Shaping a minibinder against ADP-ribosylation/crystallin J1

The target is the bacterial protein ADP-ribosylation/crystallin J1, possibly a single domain of it: MTKTTTLYRPVGPKELALIEASGFRSFPPRLPDQPIFYPVTNEDYAIQIARDWNVPASGSGFVTRFQVESDFLKQYPPRVVGSKVHEELWIPAEALDEFNRHIIGLIEVTHRFGK

The starting design is a 79-residue minibinder: MRERLREFFEIMLGSYELEDLEEVARDPEQVRDLARRFIDFAHDEGLEVGSLTPEMVEFVKRVLDEFVEERRREEAARR

In silico complex, binder last:
């Protein structure tokens, strides 16, 4: 039996389209100048980003929810600065393909903001 | 760009206590981490804000110091 950890990622419309194109199975590769992929551990934090950052920046924002094998995540301890609410993982861009292979089930869209 | 960065701080740091904000602002590594995060979050949305350079980190630090000082004034005004 595989133990899983629930993670979240706020995304804009372009990233969501790529997730949809994957069949809701994977996140797209990072851009060449983006060394880090930032999933978060708290849904309220993801909601805040999707609503208050993604919507003003791109017109819409979405919260995705997904499960990842917990043993895989042991090598990426959460980063917390001051407040525990804003916990996130820092996944190197070169590890994203492997990260995607440890997603269990489908990436779900739990909140949609903007037009 | 300054306005986008202030919006970013409101989201990422708005819930922080003043003591925690001051800790972030005085730690060069945390300032650099904020600059990295700002650039990556902006580029995810197609916003062109530049690269992680010493000049960008210095700019982020200056705006962060203003953000912290505004919070100090707000807290003092409640007394």
């Amino acid at each position: 039996m595989t133990k899983t950890t629930t993670l979240y990622r706020p995304v804009g419309p372009k990233e969501l389209a790529l997730i949809e194109a994957s069949g809701f199975r994977s996140f797209p590769p990072r851009l060449p100048d983006q060394p880090i992929f930032y999933p978060v551990t708290n849904e309220d934090y993801a909601i805040q980003i999707a609503r208050d950052w993604n919507v003003p920046a791109s017109g819409s924002g979405f919260v995705t929810r997904f499960q990842v094998e917990s043993d895989f995540l042991k090598q990426y301890p959460p980063r917390v600065v001051g407040s525990k609410v804003h916990e996130e993982l820092w996944i190197p861009a070169e590890a994203l393909d492997e990260f995607n292979r440890h997603i269990i089930g489908l990436i779900e869209v739990t909140h949609r903001f903007g037009k | 760009m300054r306005e986008r960065l202030r919006e970013f701080f409101e989201i990422m740091l708005g819930s922080y206590e003043l003591e925690d904000l001051e800790e972030v602002a005085r730690d060069p590594e945390q300032v650099r981490d904020l600059a990295r995060r700002f650039i990556d979050f902006a580029h995810d949305e197609g916003l062109e804000v530049g690269s992680l350079t010493p000049e960008m980190v210095e700019f982020v630090k200056r705006v962060l110091d203003e953000f912290v000082e505004e919070r100090r004034r707000e807290e003092a005004a409640r007394r």

All structures and binding effects here come from computation, not experiment.

The binder sits mainly on its first and third helices. Its Phe8, Ile11, Phe38 and Phe41 gather around target Trp53, while its Tyr16 reaches the target loop containing Val81 and Ser83. Binder Arg37 forms a salt bridge with target Glu88, and binder Asp44 pairs with target Arg9 and Arg30.

Each trial mutates the reference, the best design so far, which is initially the starting design. Residues belong to the binder unless marked as the target's.

1. Problem: What happens to binding with Arg4 to Trp, Tyr16 to His and Asp44 to Tyr? Arg4 grazes target Trp53, Tyr16 hydrogen-bonds to target Val81, and Asp44 bridges target arginines. Solution: Predicted binding deteriorates. Trp4 rests on target Trp53, His16 bonds to target Ser83, and Tyr44 bonds to target Glu15. These may not repay the contacts surrendered, including Phe8's with target Trp53.

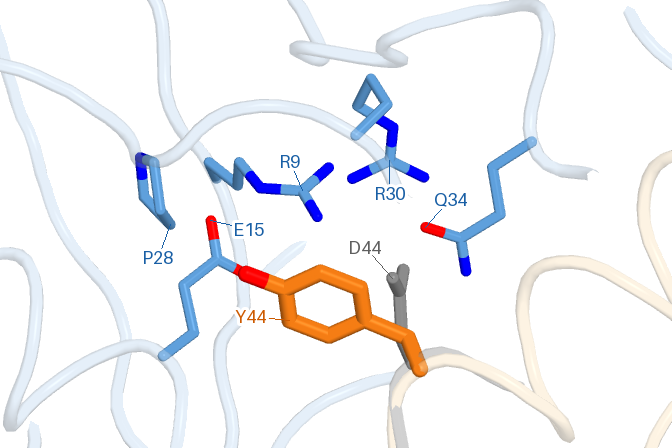
Asp44 to Tyr, with the old side chain gray, the new one orange, and target Arg9, Glu15, Pro28, Arg30 and Gln34 blue. Only one of the repeated predictions is pictured each time, with dashes for its possible hydrogen bonds; the description keeps to bonds found in a majority of the models.

2. Problem: Is binding lost with Arg4 to Leu, Gln30 to Arg and Asp44 to Asn? Arg4 and Gln30 only brush the target, while Asp44 bridges target arginines near target Glu15. Solution: No, a gain is predicted, and this becomes the reference. Leu4 meets target Trp53, binder Arg30 bonds to the backbone of target Val81 and Gly82, and Asn44 bonds to target Arg30 and Gln34. Added packing and backbone bonds plausibly outweigh the lost salt bridges.

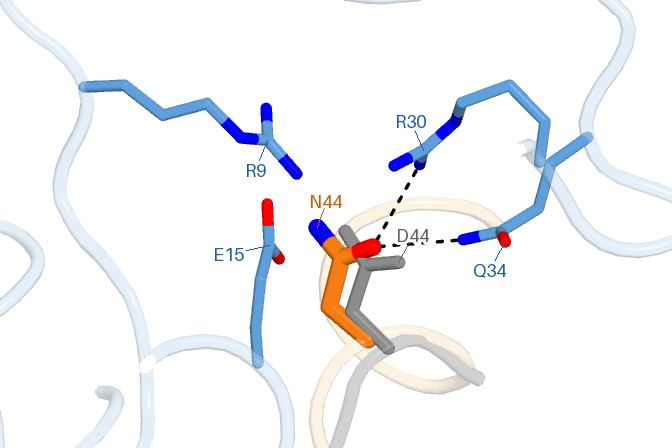
Asp44 to Asn beside target Arg9, Glu15, Arg30 and Gln34.

3. Problem: Do Leu4 to Arg, Ala42 to Val and Asn44 to Asp weaken or strengthen association? Leu4 lies against target Trp53, Ala42 grazes it, and Asn44 bonds to target Arg30 and Gln34. Solution: They weaken it in the model. Val42 reaches target Trp53 and Asp44 regains its salt bridges, but Arg4 scarcely touches the ring. Losing leucine's nonpolar contact may contribute.

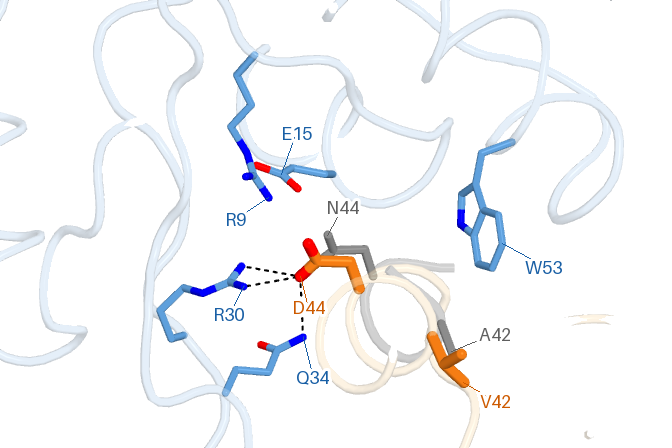
Asn44 to Asp and Ala42 to Val, with target Arg9, Arg30, Gln34 and Trp53.

4. Problem: What happens to affinity with Arg36 to Met, Phe41 to Met and His43 to Gln? Arg36 contacts target Ile36 and Tyr38, Phe41 target Ile49 and Trp53, and His43 target Gln34. Solution: Predicted affinity rises, and all three mutations carry forward. Met41 and Gln43 keep the old contacts, Met36 makes only glancing ones, and Arg37 gains a hydrogen bond to target Tyr45. Flexible Met41 may fit better, but the contacts do not clearly explain the gain.

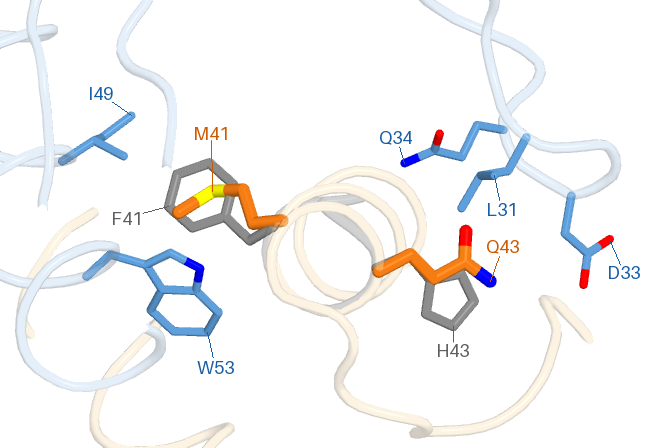
Phe41 to Met and His43 to Gln, with target Gln34, Ile49 and Trp53.

5. Problem: How does binding respond to Phe8 to Arg, Ala42 to Met and Asn44 to Asp? Phe8 rests on target Trp53, Ala42 skims it, and Asn44 bonds to target Arg30 and Gln34. Solution: Predicted binding stays about level, so the reference stands. Arg8 and Met42 both meet target Trp53, and Asp44 bridges the target arginines. Losses at Leu4 and Ile11 may cancel these gains.

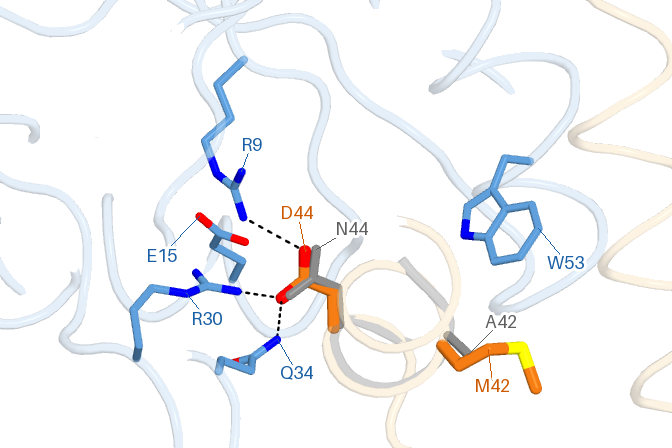
Asn44 to Asp and Ala42 to Met, with target Arg9, Glu15, Arg30 and Trp53.

6. Problem: Is binding lost with Glu7 to Arg and Tyr16 to Glu? Glu7 has no lasting partner, and Tyr16 lies against target Gly82 and Ser83. Solution: No, modelled binding improves, making this the reference. Arg7 rests on target Trp53, Glu16 bonds to the backbone of target Lys84, and Asp20 forms a salt bridge with that lysine. Arginine suits aromatic faces and acids suit a lysine-bearing loop, so either mutation could help.

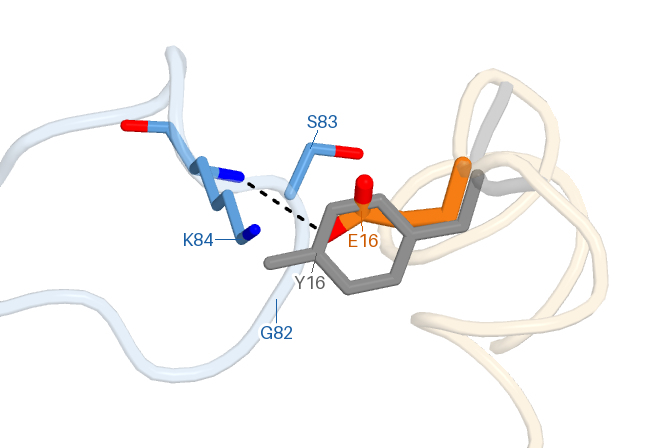
Tyr16 to Glu beside target Gly82, Ser83 and Lys84.

7. Problem: Do Arg37 to Glu and Met41 to Trp weaken or strengthen association? Arg37 pairs with target Glu88, and Met41 nestles against target Ile49 and Trp53. Solution: They greatly weaken predicted association. No reliable bound arrangement emerges, so the new contacts are unknown. Glu37 may repel target Glu88, and tryptophan may be too large for position 41.

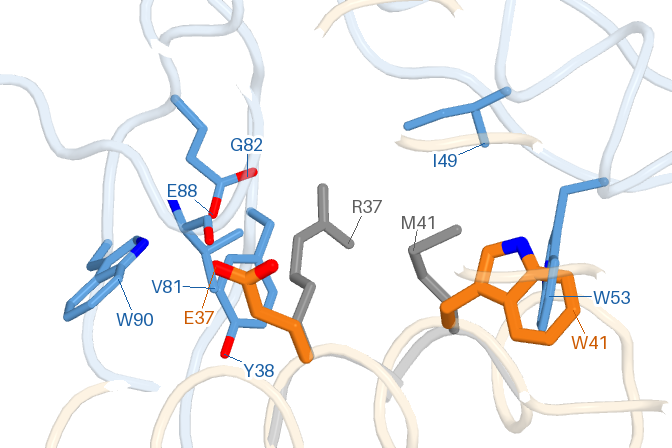
Arg37 to Glu and Met41 to Trp, overlaid on the reference pose with target Tyr38, Ile49, Trp53 and Glu88.

8. Problem: What happens to affinity with Leu34 to Met, Arg37 to Lys and Asp40 to Phe? Leu34 touches target Val81, Arg37 pairs with target Glu88, and Asp40 links target Arg30 and Gln34. Solution: Computed affinity falls sharply. Met34 and Lys37 keep those partners, but Phe40 merely leans on target Gln34 and Pro35. Losing aspartate's salt bridge and hydrogen bonds is a likely cost.

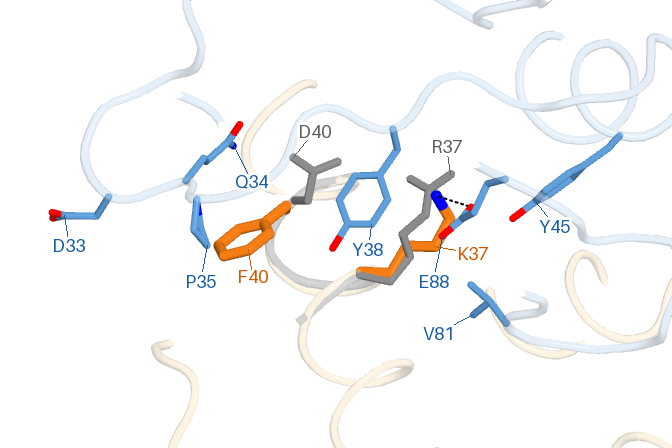
Arg37 to Lys and Asp40 to Phe, with target Gln34, Pro35, Tyr38 and Glu88.

9. Problem: What happens to binding with Leu34 to Phe, Gln43 to Ile and Glu45 to Ala? Leu34 touches target Val81, Gln43 touches target Gln34, and Glu45 hydrogen-bonds to target Asn54 and Ser58. Solution: Binding is expected to stay about level, and the reference is kept. Phe34 and Ile43 retain their partners, while Ala45 loses its bonds. New contacts, including those of Ile43 and Ser51 with target Asp33, may compensate.

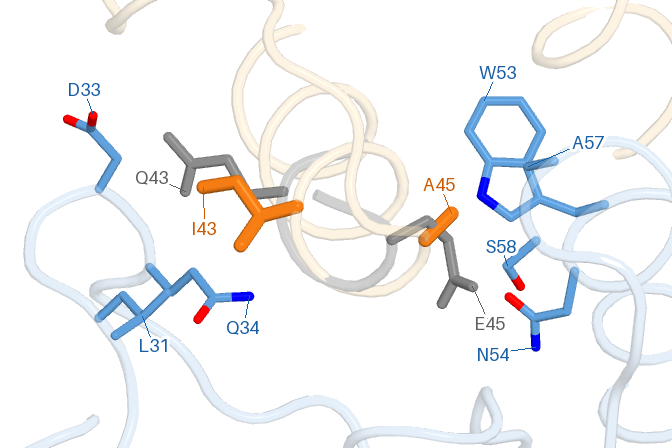
Glu45 to Ala and Gln43 to Ile, with target Asp33, Gln34, Asn54 and Ser58.

10. Problem: Is binding lost with Leu4 to Glu and Glu16 to Phe? Leu4 contacts target Trp53, and Glu16 contacts target Ser83 and Lys84. Solution: Yes, predicted binding declines steeply. Glu4 finds no stable partner, and Phe16 shifts to target Val81, Gly82 and His86. Arg7 leaves target Trp53 and Ile11 leaves target Gln48, suggesting that the first helix sits less well.

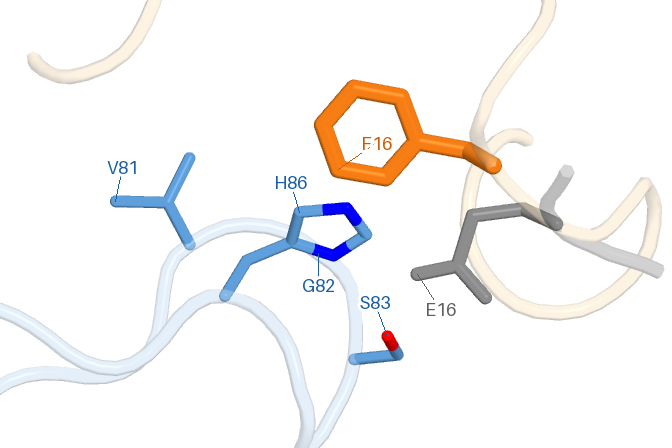
Glu16 to Phe, with the old binder overlaid on the new pose beside target Val81, Gly82, Ser83 and His86.

11. Problem: Do Asp40 to Thr and Met41 to Val weaken or strengthen association? Asp40 bonds to target Arg30 and Gln34, and Met41 spans target Ile49 and Trp53. Solution: They weaken it greatly in the model. Thr40 keeps packing but forfeits the polar bonds, and Val41 no longer reaches target Ile49. Both the missing charge and the shorter reach probably matter.

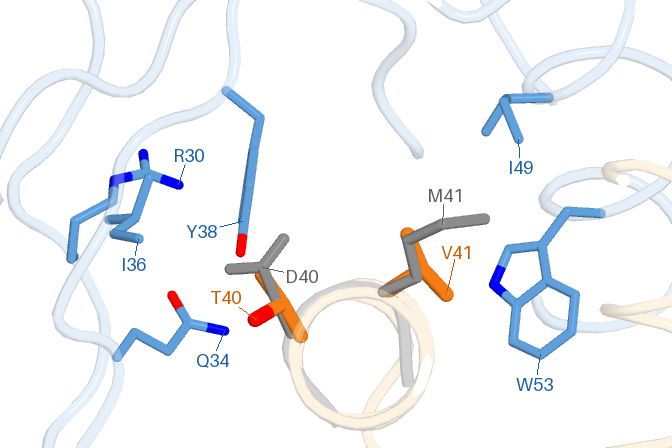
Asp40 to Thr and Met41 to Val, with target Arg30, Gln34, Ile49 and Trp53.

12. Problem: What happens to affinity with Met12 to Ser, Ser15 to His and Leu34 to Tyr? Met12 contacts target Tyr45 and Ser83, Ser15 bonds to target Ser83, and Leu34 touches target Val81. Solution: Predicted affinity holds roughly steady, leaving the reference unchanged. Ser12 and His15 hardly reach the target, but Tyr34 keeps its packing and bonds to the backbone of target Gly82, perhaps offsetting the losses.

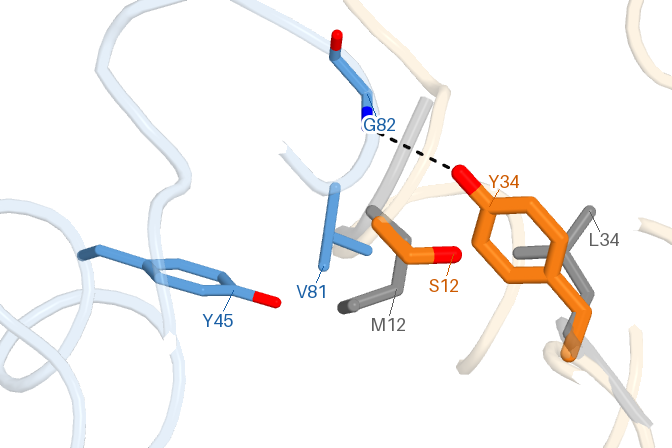
Met12 to Ser and Leu34 to Tyr, with target Tyr45, Val81 and Gly82.

13. Problem: How does binding respond to Met12 to Tyr, Met36 to Glu and Asn44 to Ser? Met12 rests on target Tyr45, Met36 skims target Ile36, and Asn44 bonds to target Arg30 and Gln34. Solution: Modelled binding deteriorates. Tyr12 adds hydrogen bonds to target Tyr45 and Glu88, Glu36 remains peripheral, and Ser44 loses target Arg30. Serine may be too short, though the mutations cannot be separated.

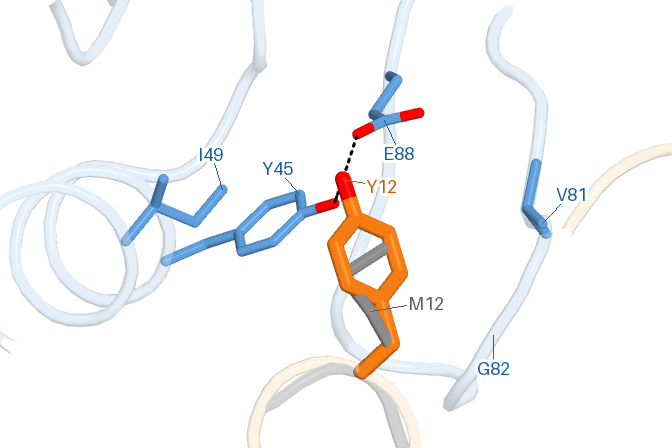
Met12 to Tyr among target Tyr45, Ile49, Val81 and Glu88.

14. Problem: Is binding lost with Ile11 to Gln, Ser15 to Leu and Arg37 to Val? Ile11 fits against target Gln48, Asp52 and Trp53, Ser15 bonds to target Ser83, and Arg37 pairs with target Glu88. Solution: Yes, a large decline is predicted. Gln11 keeps only its backbone bond, Leu15 disengages, and Val37 touches target Tyr38 and Val81 without a salt bridge. Lost packing and lost charge pairing probably add up.

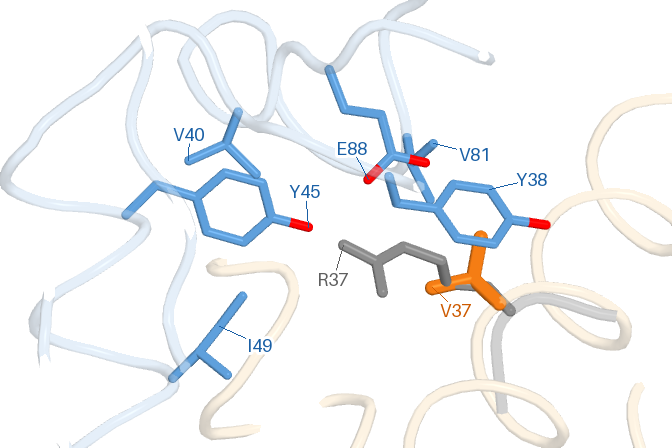
Arg37 to Val among target Tyr38, Tyr45, Val81 and Glu88.

15. Problem: Do Asp40 to Glu, Met41 to Ser and Leu47 to Phe weaken or strengthen association? Asp40 bonds to target Arg30 and Gln34, Met41 spans target Ile49 and Trp53, and Leu47 grazes target Ala57. Solution: They weaken computed association severely. Glu40 bridges target Arg9 and Arg30, and Phe47 meets target Ala57. However, Glu40 lacks the hydrogen bonds to target Gln34 and Ser41 misses target Ile49, suggesting that charge cannot replace close fit.

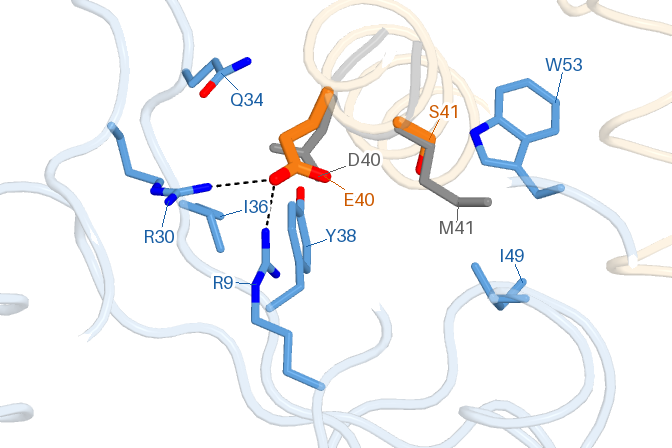
Asp40 to Glu and Met41 to Ser, with target Arg9, Arg30, Gln34, Ile49 and Trp53.

16. Problem: What happens to affinity with binder Arg30 to Asp, Met41 to Arg and Gln43 to Glu? Arg30 bonds to target Gly82, Met41 spans target Ile49 and Trp53, and Gln43 touches target Gln34. Solution: Predicted affinity falls. Arg41 preserves the packing and pairs with target Glu88, but Asp30 disengages and Glu43 lies near target Asp33. The lost bond and the repulsion between acids may outweigh the new pair.

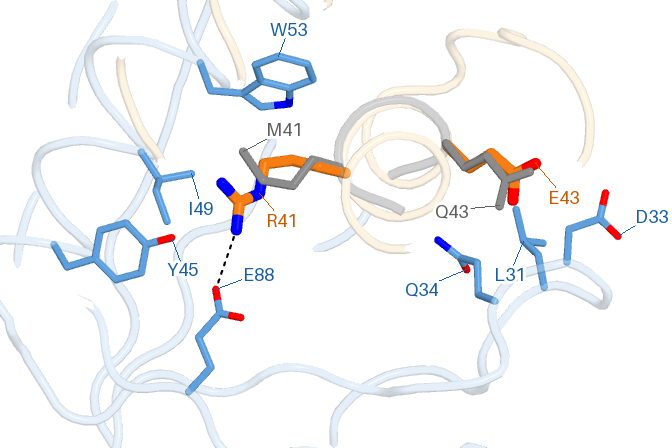
Met41 to Arg and Gln43 to Glu, with target Asp33, Ile49, Trp53 and Glu88.

17. Problem: What happens to binding with Glu16 to Gln, Asp33 to Glu and Glu45 to Arg? Glu16 bonds to target Lys84, binder Asp33 touches target Trp90, and Glu45 bonds to target Asn54 and Ser58. Solution: Predicted binding deteriorates greatly. Gln16 bonds to target Gly82 instead, Glu33 keeps its contact, and Arg45 lies against target Trp53 and Ala57 without hydrogen bonds. Trial 9 tolerates losing those bonds, so arginine's bulk or charge, or the change at position 16, may matter more.

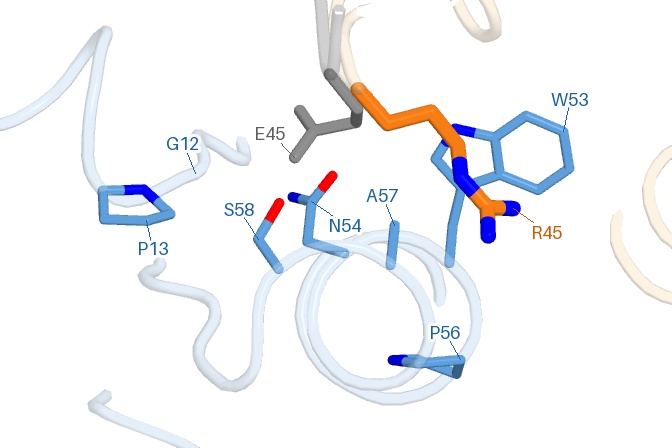
Glu45 to Arg beside target Trp53, Asn54, Ala57 and Ser58.

18. Problem: Is binding lost with Asp20 to Ser, Arg37 to Lys and Leu47 to Met? Asp20 pairs with target Lys84, Arg37 pairs with target Glu88, and Leu47 brushes target Ala57. Solution: No, predicted binding is roughly preserved, and the reference stays. Ser20 disengages and Met47 remains marginal, while Lys37 keeps the salt bridge and bonds to target Tyr45. Lysine thus appears acceptable, which points toward Phe40 as the main liability in trial 8.

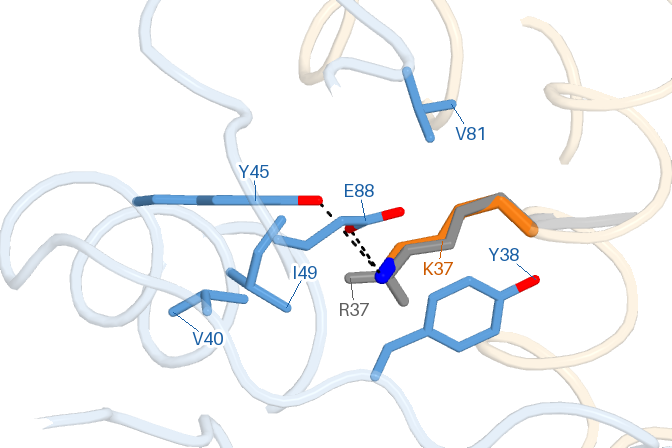
Arg37 to Lys among target Tyr38, Tyr45, Val81 and Glu88.

19. Problem: Do Glu17 to Ser and Asp27 to Ser weaken or strengthen association? Both sit in loops without lasting target contact. Solution: They do neither appreciably in the model, and are not kept. The serines also stay clear of the target, which probably explains the indifference. Asp20 loses its salt bridge, again at little apparent cost.

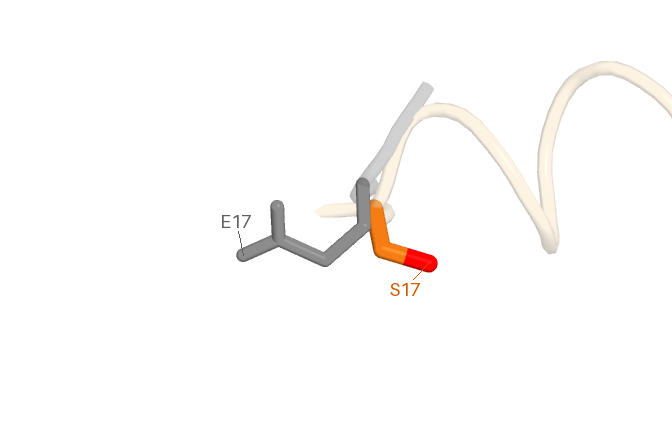
Glu17 to Ser, with no target residue near enough to draw.

The best design is the reference established in trial 6: MRELLRRFFEIMLGSEELEDLEEVARDPERVRDLAMRFIDMAQNEGLEVGSLTPEMVEFVKRVLDEFVEERRREEAARR

It combines Arg4 to Leu, Glu7 to Arg, Tyr16 to Glu, Gln30 to Arg, Arg36 to Met, Phe41 to Met, His43 to Gln and Asp44 to Asn. Its predicted binding is far better than the starting design's, and its interface is confidently modelled.

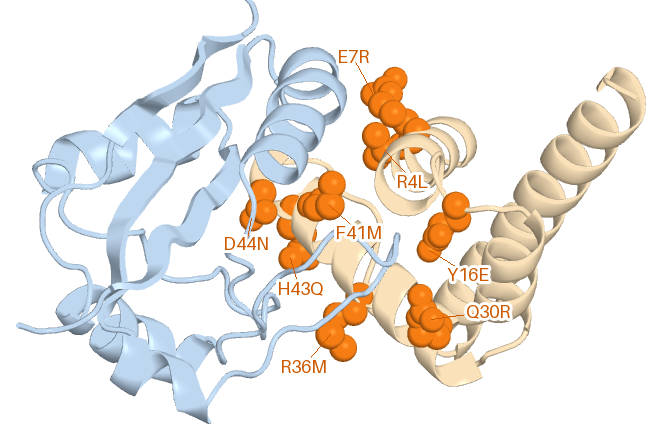
The whole final complex, with the target pale blue, the binder pale orange, and side chains that differ from the start as orange spheres.

Because mutations always come in groups, the preferences of single positions are inferences. The predictions favor a binder that surrounds target Trp53 with Leu4, Arg7, Phe8, Ile11, Phe38 and Met41, a mostly nonpolar set. Position 41 appears to want a long, flexible side chain that also reaches target Ile49. Beside this cluster, the predictions favor arginine or lysine at 37 for target Glu88, aspartate at 40 for target Arg30 and Gln34, and asparagine at 44 for the same pair, with aspartate sometimes tolerated. Binder Glu16 and Arg30 suit the exposed target backbone at Lys84 and Gly82. Position 34 accepts several large side chains, and the acids at 17, 20 and 27 seem dispensable.

The predictions disfavor removing the positive charge at 37, replacing Asp40 even with glutamate, and putting short side chains or tryptophan at 41. They also count against designs with glutamine at 11, acids at 4, 30 or 43, or arginine at 45. Overall, they favor preserving the fit around target Trp53 and the polar anchors at binder positions 37 and 40 over adding new contacts elsewhere.